Editing a minibinder against a HicB-like antitoxin

The target is the HicB-like antitoxin of toxin-antitoxin system domain-containing protein, from Bacillota.

Target sequence: MRKLTYLAVFEPTETGYSVYFPDLPGCVSYGEDYEEAQKQAAEALGLHVYGMEKDGDEIPIPSKVPQVDPKTASGYLVSPVTVFPDLVRNELDNRAVKTNLTIPAWLKELAEAQGVNYSKVFQAALMDYLGISQTPRQKP

Starting binder: SLEERDRRQAREVAEEIAEALRKILGEDSDLRVREIFLRRVGDEVSAVVLASEGRRKFQINLEFVKGRLKRFHVMKR

Modelled complex:
């Protein structure tokens, strides 16, 4: 089972910690305390690596020494965060929308009778509402 | 400034996602964007967006590359 460990920078804020990964510029997270921030950072790392692999991006080799951004607030912490990409992929590829989303029972039964993939339908609806397949909005 | 432009872009996308989420959660949902934490490295901009309605909490991660939204994730907290 593949295992990746990246160093994360936990930057204090007024309300908790913001988290970034020096080796993974697009991977960020947040938590109200260190324990929550570490938990949320692990989830964010898993999702980020999952997205990179789905897009065919190269996965950076973890650095042994963190390149802490000079703008990082004093009192920051550095801690390793581990991900198992194959485990995350199995969860996400097979996960229906695991949410507090509620639909009427009659609709759920109809959808199940027709073998509807809830995750696919939800994603399509969200993309339509967001206009993701459209040209970026031009400003006046 | 560049930071102000990045923040405007992130907020615009975050508000669109929040609007879509409100429609899915129920048309009377009051889900609101609460905070946006930004970070830029070269041409890459990432944002952690916190959105909430009472006890319902979502985290929206945005990744922009050269000013275009490359990926986003919505996570229930």

All structures and outcomes here are computed, not measured, with each effect drawn from a comparison of predicted interfaces.

The first step puts tyrosine in place of the binder's Glu63, which rests against target Gly26, and isoleucine in place of Lys76, which has no steady contact. What do these larger or greasier side chains do?

Prediction: The pair is neutral, and the starting design remains the parent, the best design so far and the basis for the next edit. Tyr63 still rests on Gly26, and Ile76 finds no lasting partner.

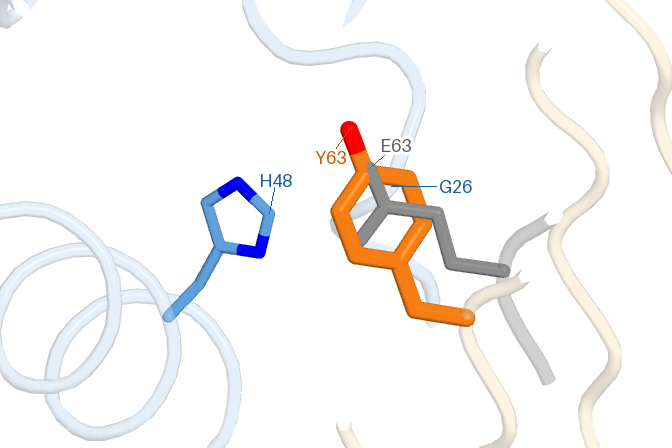
Tyrosine in place of Glu63 near target Gly26 and His48, with the old side chain gray, the new one orange and target residues blue. Each close-up shows one of several predicted models, with close polar atoms joined by dashes; the text follows the consensus of the predictions, so the two can differ.

Binder Phe37, on the first strand, packs against target Tyr30. How does tryptophan fare in its place?

Prediction: The edit is computed to be neutral and is not kept. The variant has no reliable pose, so what the larger ring touches is unknown.

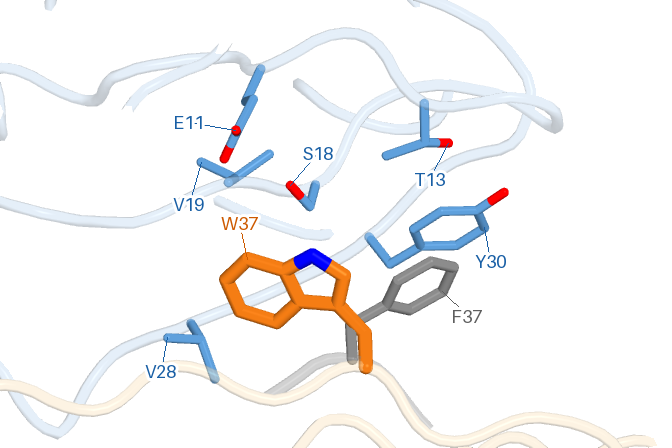
Tryptophan in place of Phe37, with target Thr13, Ser18 and Tyr30.

On the binder's helix, Glu16 just grazes target Arg137. What follows from tryptophan in place of Glu16?

Prediction: The modelled interface deteriorates, and the placement is uncertain. Losing an acid near arginine may matter, but so faint a contact explains little.

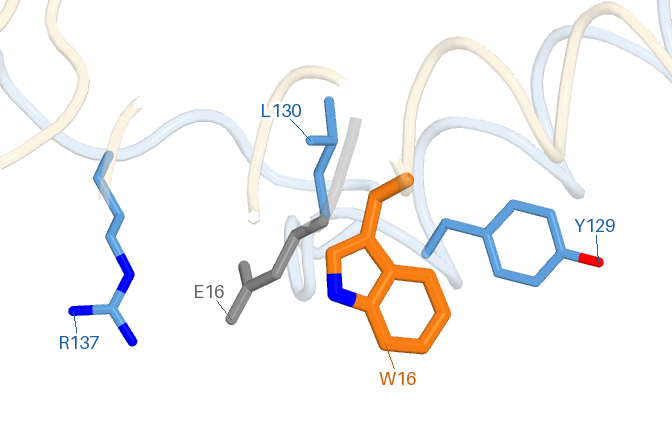
Tryptophan in place of Glu16, with target Tyr129, Leu130 and Arg137.

Binder Arg39 lies against target Tyr20 and forms a salt bridge with Asp69. Binder Arg71, on the fourth strand, covers target Gly51 and Met52 and pairs with Asp55 and Asp57. Suppose tryptophan takes the place of Arg39, and lysine that of Arg71?

Prediction: Together they are unfavorable, with no dependable pose. Tryptophan cannot form a salt bridge and lysine has less reach, so either could be responsible.

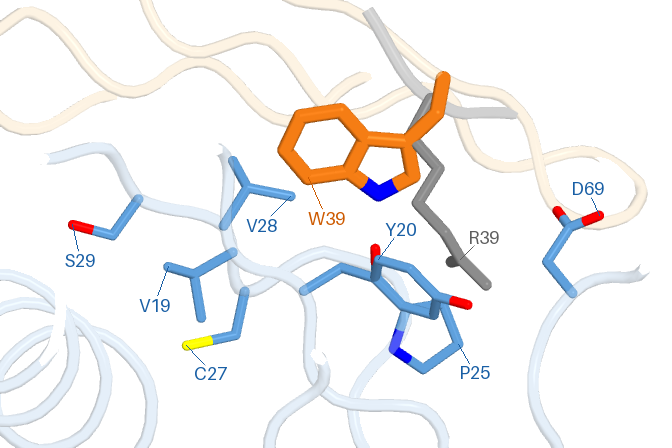
Tryptophan in place of Arg39, laid onto the parent's pose, with target Tyr20, Pro25 and Asp69.

What about tyrosine in place of both Phe37 and Arg39, the binder residues that meet target Tyr30, Tyr20 and Asp69?

Prediction: Affinity is expected to fall, and the pose is unresolved. The missing charge opposite Asp69 is a plausible cause, though the edits cannot be separated.

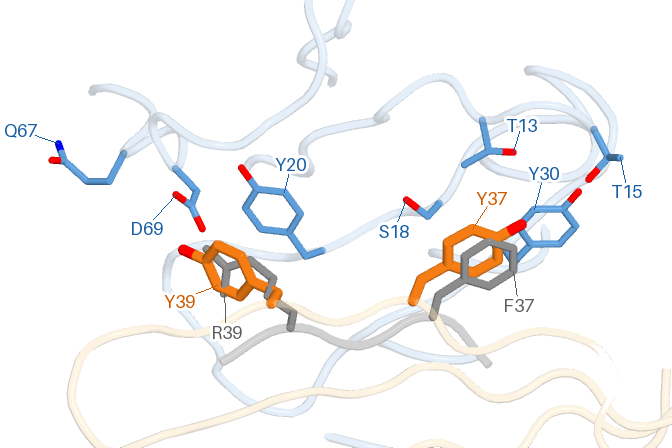
Tyrosines in place of Phe37 and Arg39, with target Tyr20, Tyr30 and Asp69.

Lysine in place of binder Arg39 retains a positive charge facing target Asp69 and Tyr20. Does the kind of basic side chain matter?

Prediction: The edit is deleterious in the model, which gives no trustworthy pose. Arginine's flat guanidinium group can lie on an aromatic ring while hydrogen bonding to a carboxylate, a combination that lysine probably cannot match.

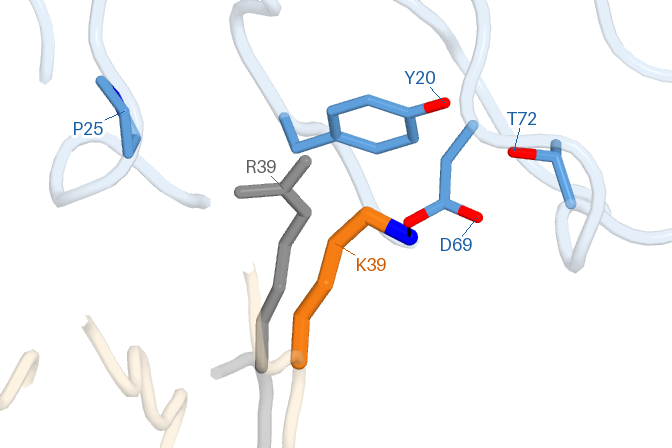
Lysine in place of Arg39, with target Tyr20 and Asp69.

Ile24, in the binder's helix, makes no steady contact with the target. What happens with the smaller valine in its place?

Prediction: The modelled interface is essentially unchanged, and the parent stays. Val24 also lacks a lasting contact, which probably explains the indifference.

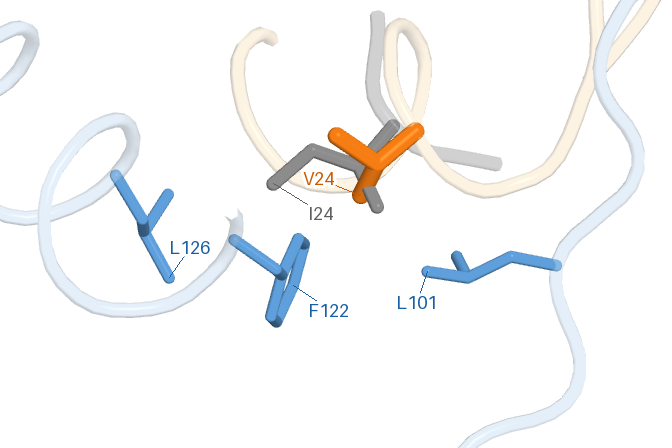
Valine in place of Ile24, with target Leu101, Phe122 and Leu126.

Alanine in place of binder Arg71 trims away the side chain that reaches target Gly51, Met52, Asp55 and Asp57. How does the interface respond?

Prediction: The edit is computed to be unfavorable, and the binder cannot be placed with confidence. A methyl group offers the aspartates no countercharge, the likely source of the loss.

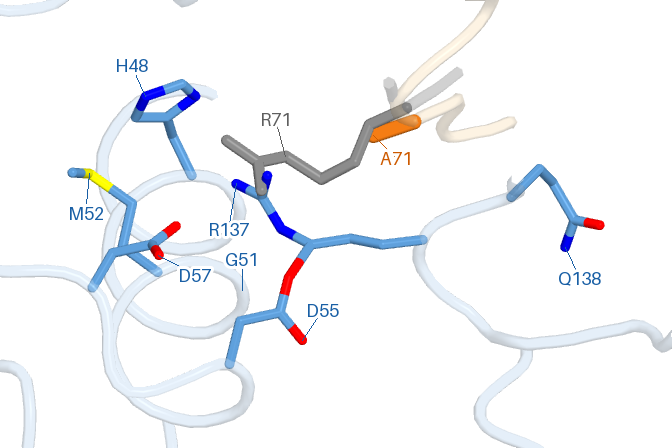
Alanine in place of Arg71, with target Gly51, Met52, Asp55 and Asp57.

The next step puts glutamate in place of binder Lys23, which has no steady partner, and isoleucine in place of Met75, which lies on Glu43 and Leu47 of a target helix. What is their joint effect?

Prediction: The modelled interface deteriorates, leaving the pose in doubt. Branched isoleucine may fit the helix less well than flexible methionine, but the charge reversal could also contribute.

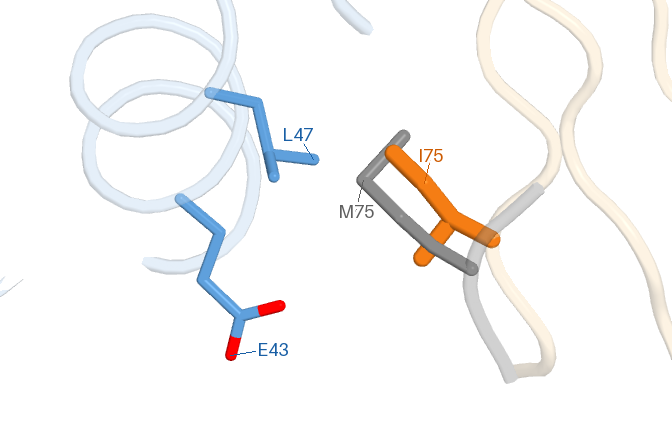
Isoleucine in place of Met75, with target Glu43 and Leu47.

Binder Glu44, on the second strand, only brushes target Pro25 and Gly26. What does isoleucine do in its place?

Prediction: Predicted affinity rises sharply, and this variant becomes the parent. Ile44 settles against Pro25, and binder Met75 gains contact with target Ala44. An uncharged side chain probably suits the nonpolar proline ring better than a carboxylate, which is costly to shield from water.

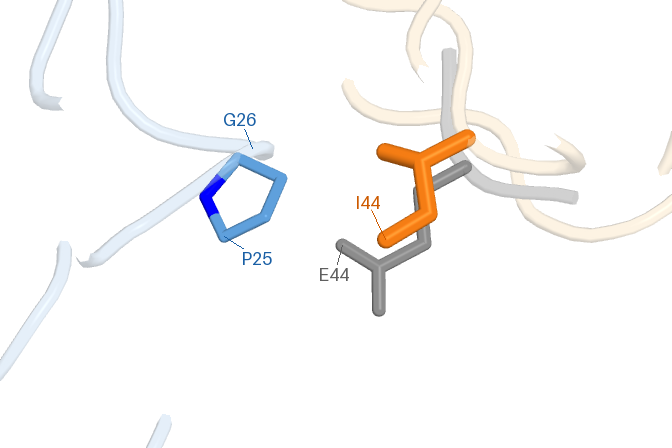
Isoleucine in place of Glu44, with target Pro25 and Gly26.

In this parent, Ile44 sits on target Pro25, and binder Arg71 adds a hydrogen bond to the backbone of target Gly51 to its earlier contacts. How do two conservative edits fare, leucine in place of Ile44 and lysine in place of Arg71?

Prediction: They are computed to be strongly unfavorable, with no reliable pose. Lysine at 71 has now appeared in two unfavorable pairs, which casts suspicion on it without clearing the leucine.

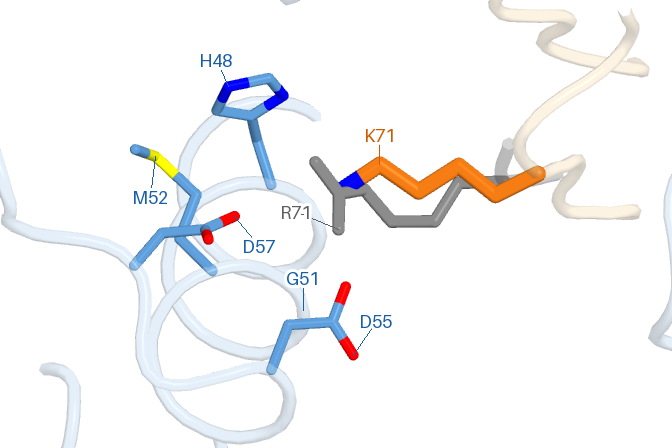
Lysine in place of Arg71, with target Gly51, Met52, Asp55 and Asp57.

Glutamine can donate hydrogen bonds but carries no charge. Can it serve in place of binder Arg71, opposite target Gly51, Asp55 and Asp57?

Prediction: The modelled interface deteriorates badly. Gln71 merely skims target His48 and Gly51, and the salt bridges and backbone bond vanish, although binder Arg77 picks up target Gln40. The site appears to need arginine's length and charge together.

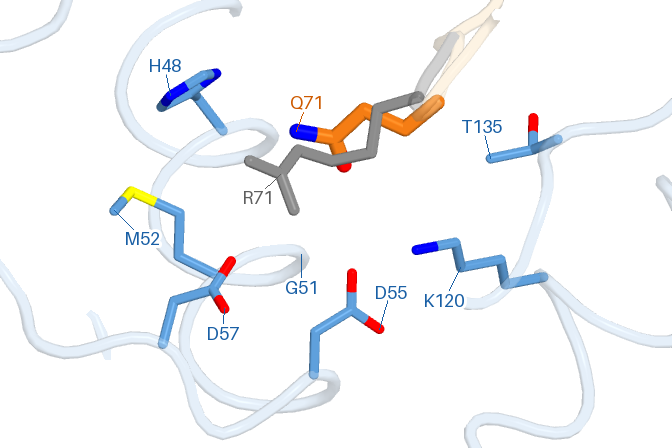
Glutamine in place of Arg71, with target His48, Gly51, Asp55 and Asp57.

Binder Glu63, on the third strand, still rests on target Gly26. What comes of tryptophan in its place?

Prediction: The edit is predicted to be highly deleterious. Trp63 leans on target His48 instead of Gly26, and the binder shifts. Its Arg77 gains a salt bridge to target Glu32, but Ala20 leaves target Leu130, Arg71 leaves Met52, and Ser46 loses its hydrogen bond to the Pro25 backbone. In this parent, the ring seems to fit only at its neighbours' expense.

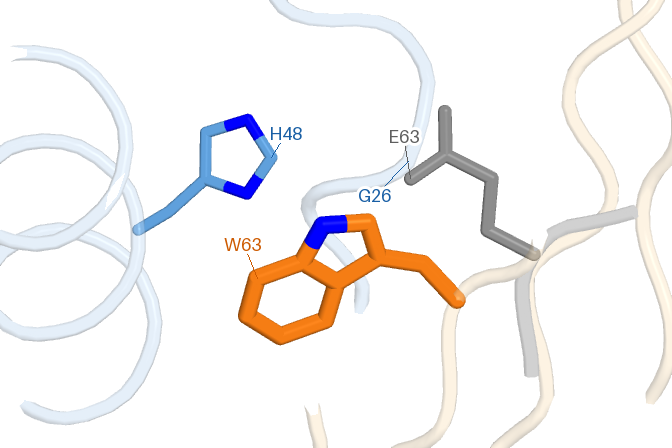
Tryptophan in place of Glu63, with target Gly26 and His48.

Binder Asn61 hydrogen bonds to the backbone of Val28, on a target strand. How does phenylalanine compare in that position?

Prediction: Modelled affinity falls. Phe61 packs against target Ala44, which binder Met75 no longer reaches. Binder Gln59 trades its bond to target Ser29 for one to the Tyr30 backbone, and binder Val48 also meets Tyr30. The new packing apparently cannot repay the lost backbone bond at Val28.

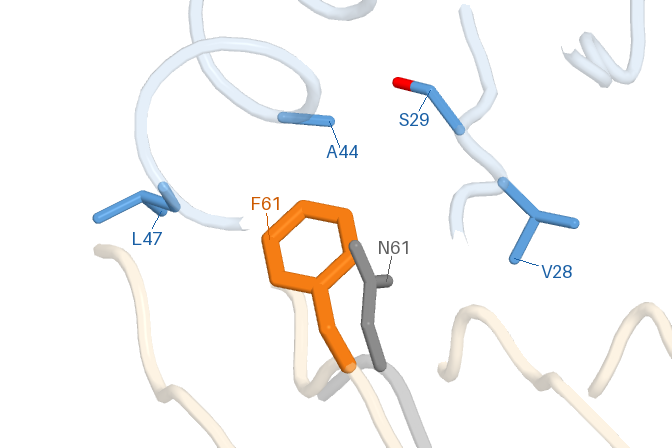
Phenylalanine in place of Asn61, with target Val28, Ser29 and Ala44.

On the binder's fourth strand, Lys70 pairs with target Asp57 and Phe72 touches target Ile132. What results from proline in place of Lys70 and leucine in place of Phe72?

Prediction: The pair is computed to be very unfavorable, and no firm pose emerges. Proline removes a charge and may distort the strand beside Arg71, while leucine offers less surface; their shares are unknown.

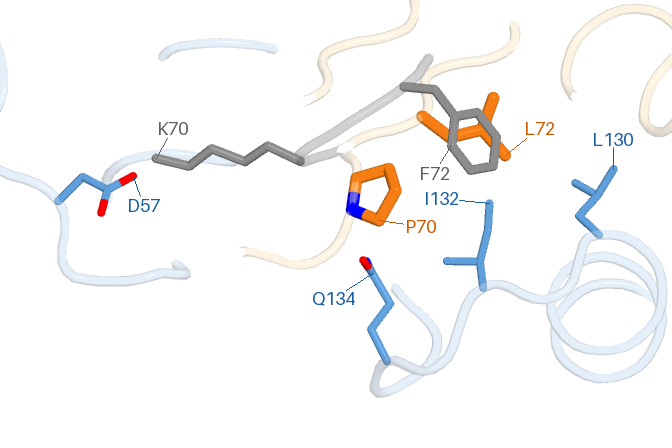
Proline in place of Lys70 and leucine in place of Phe72, with target Asp57, Leu130 and Ile132.

Now glutamine goes in place of binder Ile44, which lies on target Pro25, and proline in place of Leu50, which lies on target Tyr30. Which way does the interface move?

Prediction: The modelled interface improves, and both edits pass into the new parent. Each residue keeps its partner as the binder shifts. Binder Val48 reaches Tyr30, and Gln59 and Met75 engage target Gln40, while Ala20 and Phe72 lose target Leu130 and Ile132. Proline often stacks well on aromatic rings, though neither edit can be credited alone. Position 44 evidently tolerates a polar side chain, so shedding glutamate's charge may be what counted earlier.

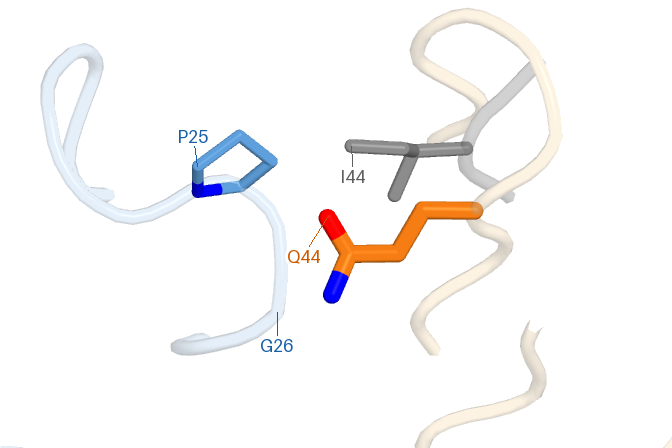
Glutamine in place of Ile44, with target Pro25 and Gly26.

Binder Phe37 now spans target Thr13, Ser18 and Tyr30, with Pro50 also on Tyr30. What happens with tryptophan in place of Phe37 and tyrosine in place of Pro50?

Prediction: Predicted affinity falls steeply, and the pose becomes uncertain. The enlarged side chains may crowd Tyr30. Tryptophan alone was neutral, but in a different parent, so the tyrosine cannot be singled out.

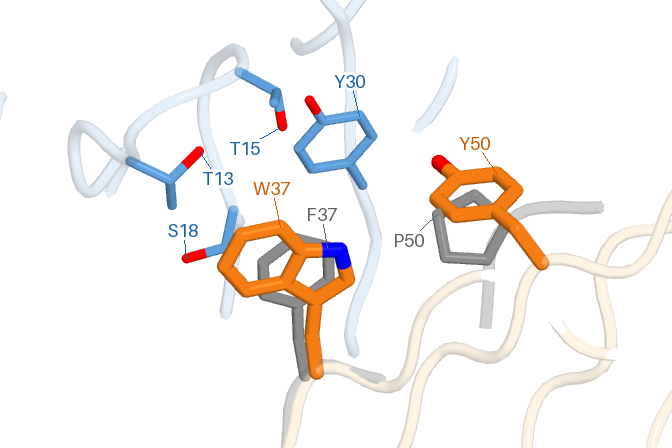
Tryptophan in place of Phe37 and tyrosine in place of Pro50, with target Thr13, Ser18 and Tyr30.

In the parent carrying Gln44 and Pro50, Glu63 remains against target Gly26. What does tryptophan in its place do here?

Prediction: It is computed to be beneficial and is kept. Trp63 touches both Gly26 and His48 of the target as the binder shifts again. Binder Ala20 regains target Leu130, Arg39 adds a salt bridge to Glu11, and Arg71 bonds to the Gly51 backbone, although Arg71 loses packing on Met52 and Arg77 on Glu36. The pose set by Gln44 and Pro50 probably accommodates a ring that the earlier parent could not.

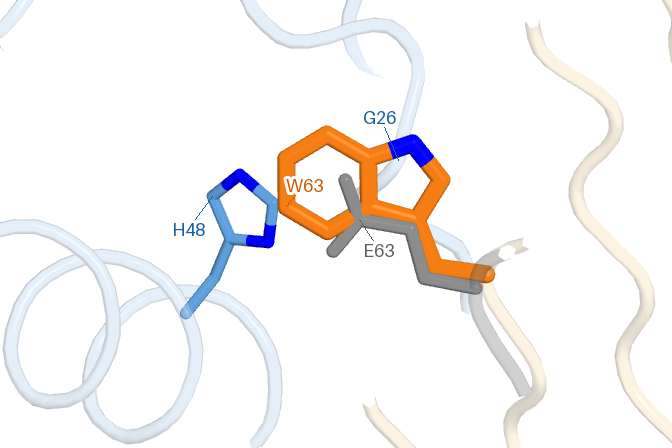
Tryptophan in place of Glu63 in the parent with Gln44 and Pro50, with target Gly26 and His48.

This variant, carrying Gln44, Pro50 and Trp63, is the best overall. Its modelled interface is confidently placed and far better than that of the starting design.

Final binder: SLEERDRRQAREVAEEIAEALRKILGEDSDLRVREIFLRRVGDQVSAVVPASEGRRKFQINLWFVKGRLKRFHVMKR

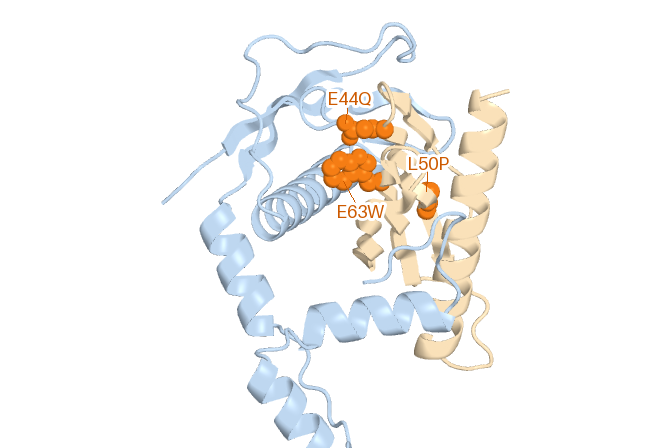
The whole final complex, with the target pale blue, the binder pale orange and side chains that differ from the start as orange spheres.

What, then, does this target want? The predictions favor arginine at binder position 39, against target Tyr20, Glu11 and Asp69, and at 71, against Gly51 and Asp55. They favor polar side chains that satisfy the target's backbone, with Asn61 bonding to Val28 and Ser46 to Pro25, and an uncharged residue at 44 beside Pro25. Binder Phe37, Val48 and Pro50 supply nonpolar packing around target Tyr30, while Met75 lies along the helix bearing Leu47.

The predictions disfavor replacing either arginine, even with lysine, exchanging Asn61 for phenylalanine, keeping glutamate at 44, or enlarging 37 and 50 together. Tryptophan at 63 is favored only alongside Gln44 and Pro50, where it covers both Gly26 and His48, so an edit computed to be unfavorable in one parent can be worth revisiting once the pose has moved.